Target, a DUF3888 domain-containing protein from Eubacteriales: MKKILVICYLIMCFVYCTPQEVIAEQNNNAKQGIPYEYTPKEGSIEELYKDIIVTLIVPYISREVETHYGQPLLYDLFDIKFLKIERPSYRSFEFIIKLQIRPFVGAHNTIGIDDITIRITPSETQVEEFKHIKSFPIPPNLK

Starting binder, a nanobody: EVQLVESGGGLVQAGGSLRLSCVASGITALSPYMAWYRQPPGNERDWVATIFLTTTQYADSVKGRFTVSRDNAKNTLYLQMNSLEPEDTATYYCWDHSRKIWGQGTLVTVSS

A model of the two together, with the target as the first chain:
């Protein structure tokens, strides 16, 4: 009786004492992200963070635009939509952003809609995909 | 609070050159998206040139003759206008797209 109770007590203590460590490990591997279009509230700290991120990735966006269209085009930094934001592993420093731009000519004559997927890590920022979604005619006064 | 002030307009003979300046006050940096527009006498305001970061774009009527540039240390946008033609006669306006503000304009008159 006493030996069996001691063994059961040790087994029960072992079972109850480990759940927290298992949960923490699962949380460390959990995906984090926003799987849909994200628009921060005007004036929020999140808007500020988005604008900082956009500022840093402009060179990569501009390179892809020039490659696809054969020339540099304009796009409004305030019109960039984040369609998806993903951190594949919690607390990793790997981030994936899918964004949409609307390149234009002249006085905001949109000529395209394009999606760009960018991977960001401490060692590199890399465009993973450029997808042309839609074209519009170039206005005659800009030919 | 934020103001754009154009200068450098005047009377010039056809084939001549002018350099327009647009000085921004009340800010620490020009917006990444700045533009020049012009309004010919009796007409609507027409787009002339845009600068977006290092990328520039020009209306067909001014390509090869006009150059837009910026000096961020002076908060100043420039329009260098060469080989001026009588049809370039207009009031020229600076545009800050981010703030949606216009300057007061500077008149350019190109005589034959």

Residues are numbered sequentially along each chain, not by an antibody scheme. The site centres on two stretches of the target, Pro72 to Phe78 and Phe104 to His108, both largely loop. The binder meets them with its three variable loops (CDR1, CDR2 and CDR3) and part of its framework. Every structure and outcome here is a model's prediction, untested by experiment.

Each variant mutates the binder and is compared with the working design, the best one so far.

What does His97→Arg do in CDR3?

Result: The variant comes out ahead in the prediction and becomes the working design. Histidine hydrogen-bonds to target Asp76 and His108. Arginine keeps the His108 bond, forms a salt bridge with Asp76 and reaches target Phe78, while binder Tyr33 gains a hydrogen bond to the backbone of target Ala107. Pairing a positive charge with the aspartate probably helps.

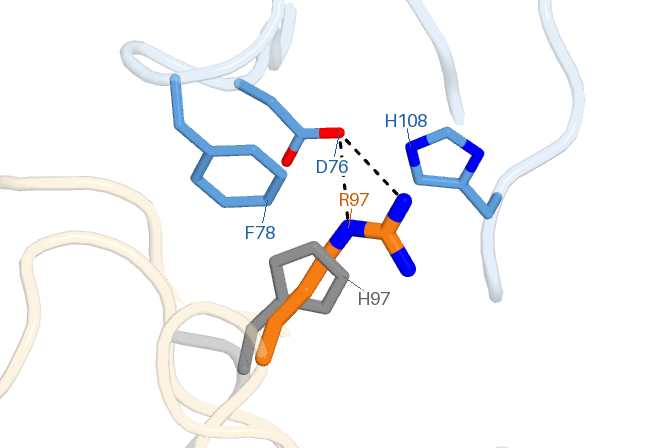
His97→Arg beside target Asp76, Phe78 and His108, with the old side chain gray, the new one orange and target residues blue. Throughout, dashed lines are the polar contacts of just the one model drawn; the text follows the consensus of the predictions, so the two can differ.

How does Thr50→Val fare in CDR2?

Result: It comes out ahead in the prediction and is kept. Both side chains rest against target Leu74. Valine has threonine's shape with a methyl replacing the hydroxyl, which plausibly suits this nonpolar neighbour.

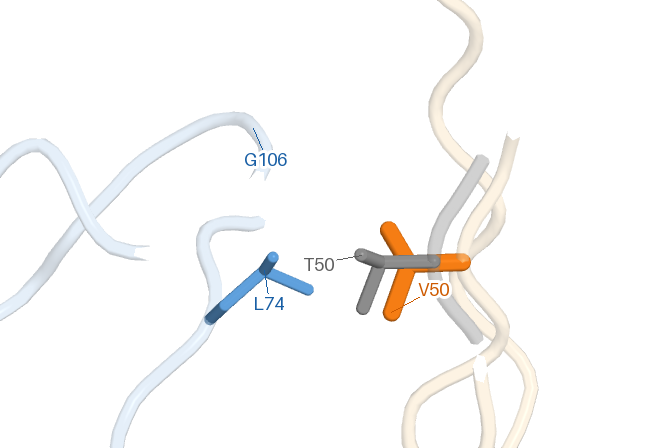
Thr50→Val with target Leu74 and Gly106.

What follows from Arg97→Tyr in CDR3?

Result: The prediction puts it far behind, so arginine stays. The model can no longer place the binder with confidence. A neutral, rigid ring cannot reproduce the salt bridge to target Asp76, and may also fit poorly here.

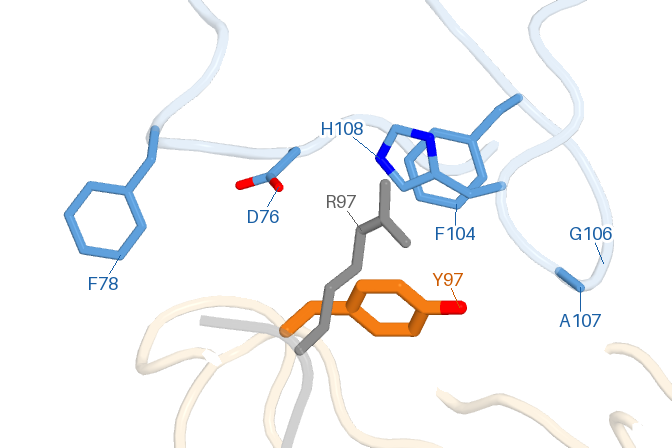
Arg97→Tyr with target Asp76, Phe78 and His108 among its neighbours.

What about Thr55→Met in CDR2?

Result: This variant falls far behind and is dropped. Threonine lies against target Pro72, whereas methionine leaves no reliable modelled complex. A longer side chain may be hard to accommodate, though no contacts are available to confirm that.

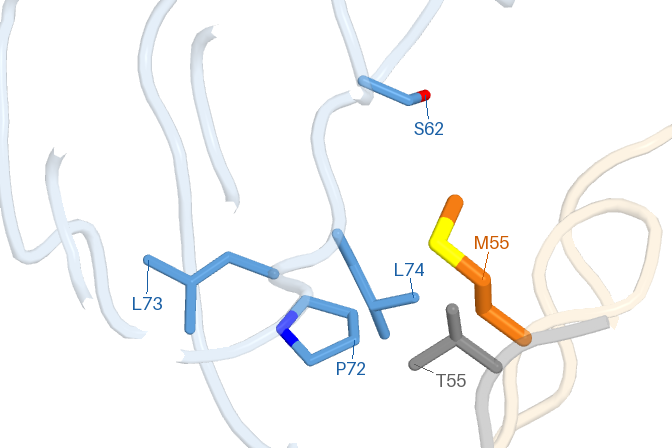
Thr55→Met with target Ser62, Pro72, Leu73 and Leu74.

How do Tyr33→Trp in CDR1 and Thr55→Leu in CDR2 fare together?

Result: They come out far behind in the prediction, and neither is kept. Tryptophan retains tyrosine's contact with target Phe104 and adds Leu74, Tyr75 and Asp76, but loses the hydrogen bonds to the backbone of target Gly106 and Ala107. Leucine extends from target Pro72 to Leu73 and Leu74. The lost bonds may outweigh the extra packing, but either mutation could be responsible.

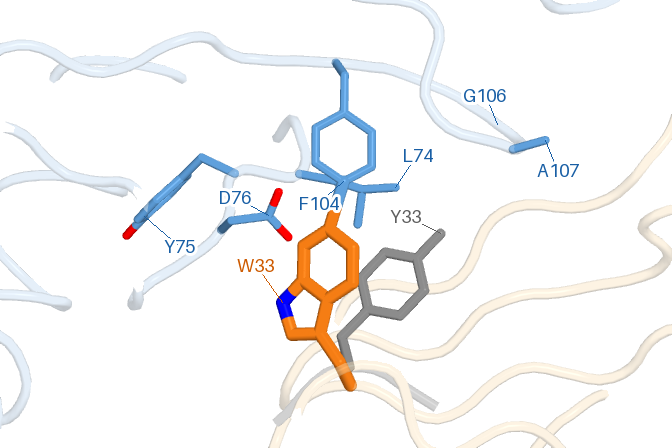
Tyr33→Trp with target residues including Phe104, Gly106 and Ala107.

What happens with Tyr58→Asn in CDR2 and Arg97→Ile in CDR3?

Result: The pair lands far behind and is discarded. Where the binder sits becomes uncertain. Tyr58 has no consistent target contact, so losing the salt bridge from Arg97 to target Asp76 is the likelier cause, although Tyr58 might support the binder's fold.

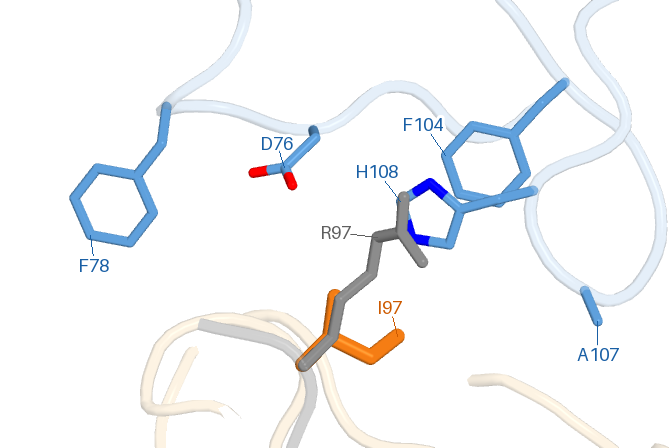
Arg97→Ile with target residues including Asp76, Phe78 and His108.

What does Pro32→Leu do in CDR1?

Result: It comes out far behind in the prediction, and proline remains. Proline leans on target Leu77, but leucine, though also nonpolar, yields no dependable placement of the binder. Proline's ring restricts the backbone and may hold this loop in a useful shape.

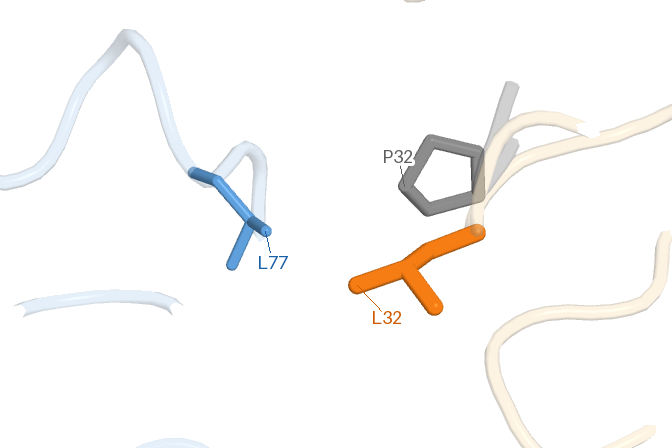
Pro32→Leu beside target Leu77.

What comes of Ala29→Phe and Met34→Val, both in CDR1?

Result: Together they come out ahead in the prediction, and both join the working design. Neither position consistently touches the target before or after, and binder Val50 even loses its contact with target Leu74. The contacts do not explain the gain, which might arise from packing within the binder and could belong to either mutation.

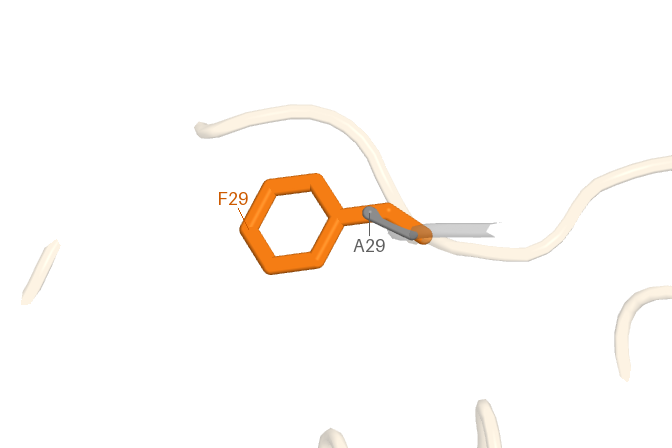
Ala29→Phe, with no target residue close enough to be drawn.

How does Pro32→Phe fare in CDR1?

Result: The prediction places it behind, so it is set aside. Phenylalanine keeps the contact with target Leu77 and adds Asp76 and Phe78, while binder Val50 returns to target Leu74. This larger residue still gives a defined interface where leucine does not, so size alone seems a poor explanation. Both replacements give up proline's backbone restraint.

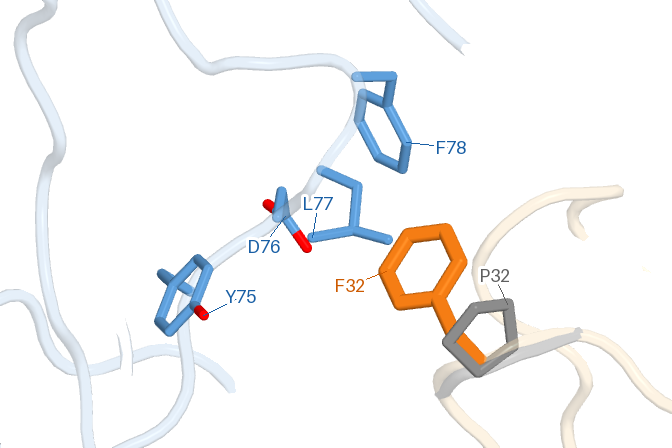
Pro32→Phe with target Tyr75, Asp76, Leu77 and Phe78.

What is the effect of Ser98→Glu in CDR3?

Result: It comes out behind in the prediction and is not adopted. Glutamate touches target Phe78 just as serine does. Its charge finds no partner, and a long, charged side chain may be costly against that aromatic ring.

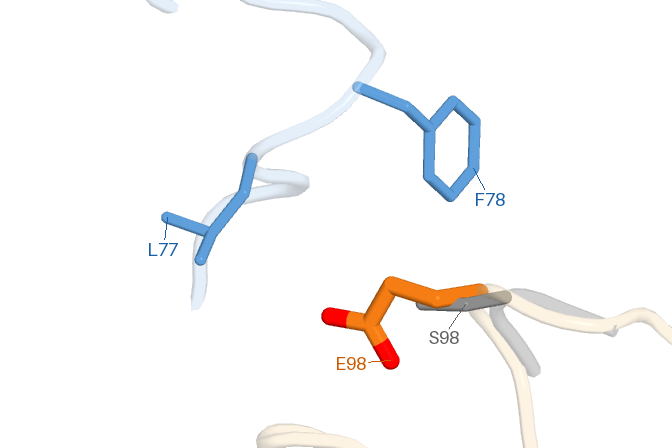
Ser98→Glu with target Leu77 and Phe78.

And Ser98→Lys, at the same position?

Result: This one finishes far behind, leaving serine in place. Lysine also meets target Phe78. Elsewhere, binder Pro32 reaches target Phe78, binder Thr55 reaches target Leu74, and binder Arg97 gains a salt bridge with target Asp79, but binder Tyr33 loses its bond to target Ala107. With both charges behind, position 98 seems to prefer something small and neutral.

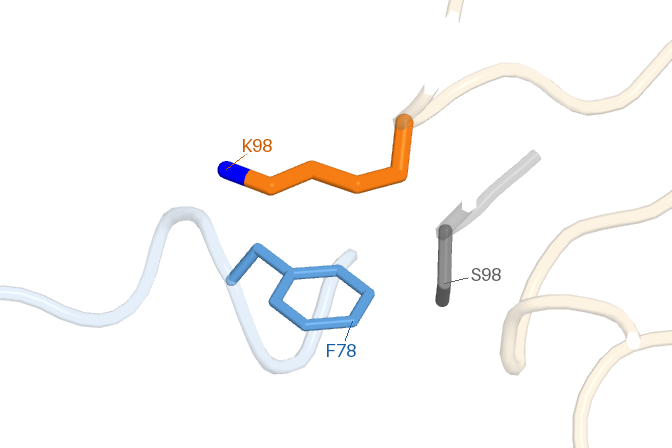
Ser98→Lys beside target Phe78.

What do Phe52→Trp and Thr55→Arg do together in CDR2?

Result: The variant comes out behind in the prediction and is dropped. Tryptophan keeps phenylalanine's contacts with target Leu74 and Tyr75, gives up Leu77 and hydrogen-bonds to the Tyr75 backbone. Arginine stays against target Pro72 and forms a salt bridge with Glu66. Binder Tyr33 gains target Leu74 but loses its bond to Ala107. New polar contacts alone do not ensure a better prediction.

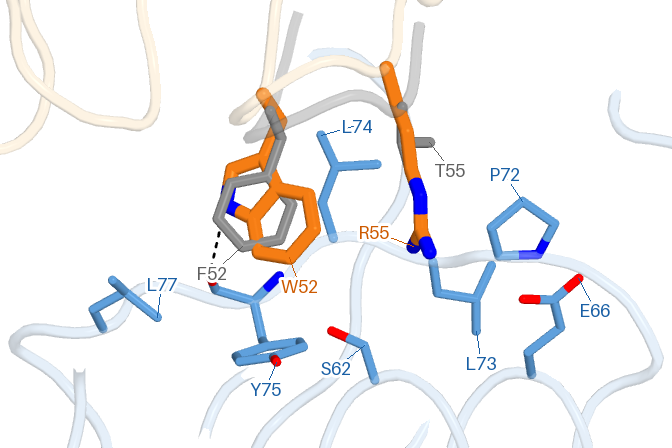
Phe52→Trp and Thr55→Arg with target residues including Glu66, Pro72, Leu74 and Tyr75.

What about Phe52→Trp with Leu53→Ile, also in CDR2?

Result: This pair comes out ahead in the prediction, and both mutations are carried forward. Tryptophan again trades target Leu77 for a hydrogen bond to the Tyr75 backbone, which phenylalanine has no donor to make. Leu53 grazes target Val58 and Ser62, and isoleucine only Val58. Binder Tyr33 gains target Leu74 and keeps its backbone bonds, while binder Thr55 eases away from target Pro72. Arg55 may therefore have held the previous variant back, but tryptophan is never tested alone and isoleucine could contribute here.

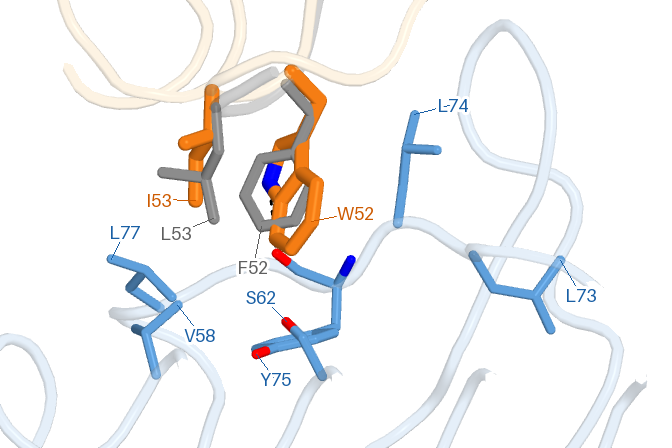
Phe52→Trp and Leu53→Ile with target residues including Val58, Ser62, Leu74 and Tyr75.

How does Thr55→Val fare in CDR2?

Result: It comes out about level in the prediction, so threonine stays. Threonine now only brushes target Pro72 and Leu74, while valine settles against Pro72. Every variant with a longer residue here has fallen behind, suggesting that compactness matters more than the hydroxyl.

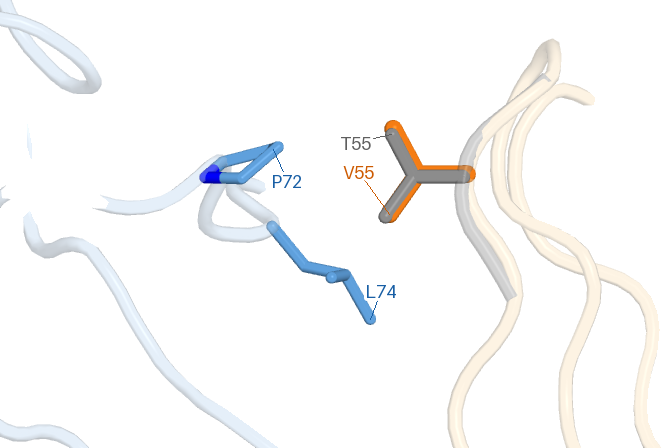
Thr55→Val with target Pro72 and Leu74.

What follows from combining Tyr33→Trp in CDR1 with Arg97→Ile in CDR3?

Result: The prediction leaves the pair far behind, and neither is retained. No trustworthy arrangement of the complex emerges. The mutations remove both the tyrosine that bonds to target Gly106 and Ala107 and the arginine that pairs with target Asp76, so their shares of the loss cannot be separated.

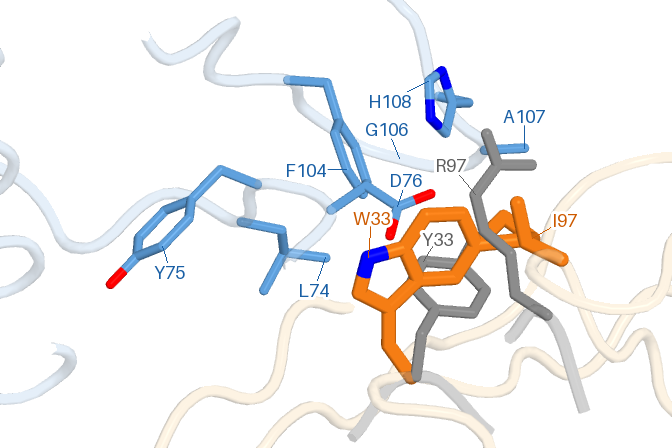
Tyr33→Trp and Arg97→Ile with target residues including Asp76, Phe104, Gly106, Ala107 and His108.

What does Tyr33→Lys do in CDR1?

Result: It comes out far behind in the prediction and is discarded. The binder's position is again unresolved. Tyrosine combines packing against target Leu74 and Phe104 with hydrogen bonds to the Gly106 and Ala107 backbone. Lysine lacks the ring and tryptophan the hydroxyl, so this spot probably rewards having both.

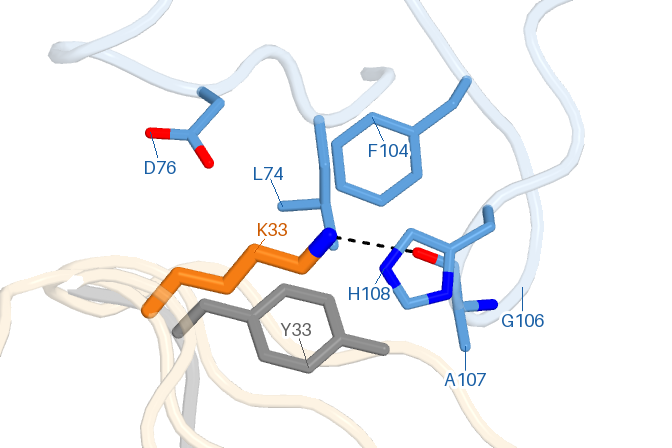
Tyr33→Lys with target residues including Leu74, Phe104, Gly106 and Ala107.

What is the effect of Arg97→Ser in CDR3?

Result: Serine comes out behind in the prediction, so arginine remains. The short side chain scarcely reaches target Asp76 and His108, losing the salt bridge and hydrogen bond. Binder Tyr33 picks up target His108 but loses its bond to Ala107. The setback is milder than with tyrosine, perhaps because serine removes interactions without adding ill-fitting bulk.

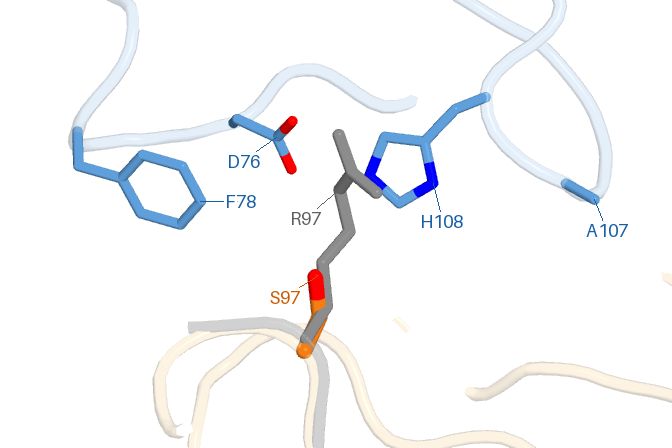
Arg97→Ser with target Asp76, Phe78, Ala107 and His108.

How do Trp52→Met and Gln57→Leu fare together in CDR2?

Result: They end up far behind and are not kept. The model finds no convincing way to seat the binder. Tryptophan bonds to the backbone of target Tyr75, and glutamine to that of Gly106 while touching Leu74 and Val105. Neither replacement side chain can donate a hydrogen bond, a plausible cause, though neither mutation is isolated.

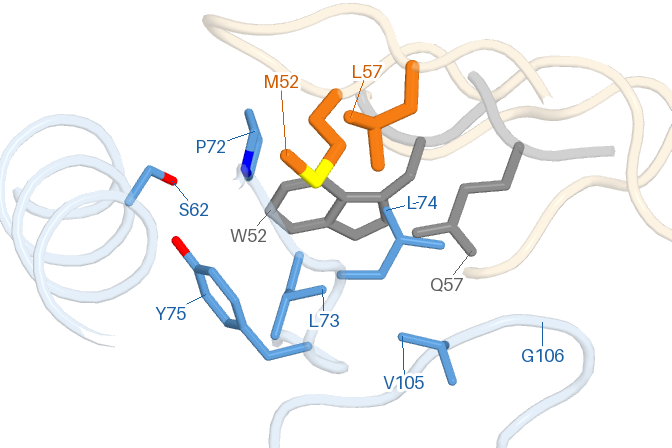
Trp52→Met and Gln57→Leu with target residues including Leu74, Tyr75, Val105 and Gly106.

The best design overall carries Ala29→Phe, Met34→Val, Thr50→Val, Phe52→Trp, Leu53→Ile and His97→Arg. It comes out far ahead of the start in the prediction, with a confidently modelled interface.

Final binder: EVQLVESGGGLVQAGGSLRLSCVASGITFLSPYVAWYRQPPGNERDWVAVIWITTTQYADSVKGRFTVSRDNAKNTLYLQMNSLEPEDTATYYCWDRSRKIWGQGTLVTVSS

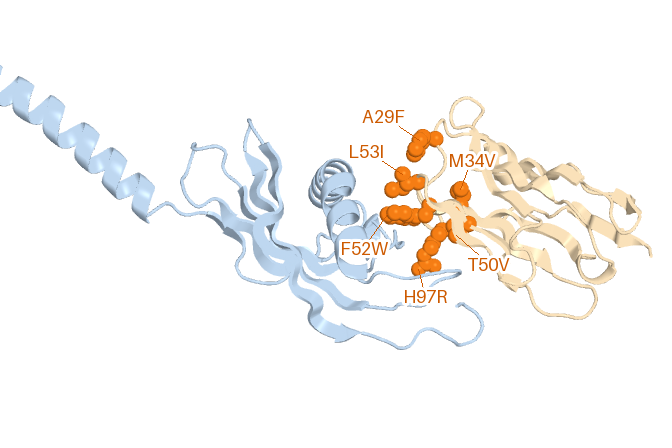
The final complex, with the target pale blue, the binder pale orange and side chains that differ from the start as orange spheres.

For this target, the predictions favor nonpolar packing around its Leu74, combined with precise polar contacts. On the binder, Val50, Tyr33, Trp52 and Gln57 all meet that leucine. Tyr33 also hydrogen-bonds to the backbone of target Gly106 and Ala107, Trp52 to Tyr75 and Gln57 to Gly106, though the evidence for those last two binder residues comes only from paired mutations. Binder position 97 does best with arginine, long and positive, spanning target Asp76 and His108. Framework Trp47, never varied, covers target Gly106 and Ala107.

Around this core, the predictions favor binder proline at 32 against target Leu77, small, neutral serine at 98 against target Phe78, and compact threonine or valine at 55. They argue against long side chains at 55, charge at 98, and replacing Pro32, Tyr33 or Arg97, even when the replacement touches more of the target.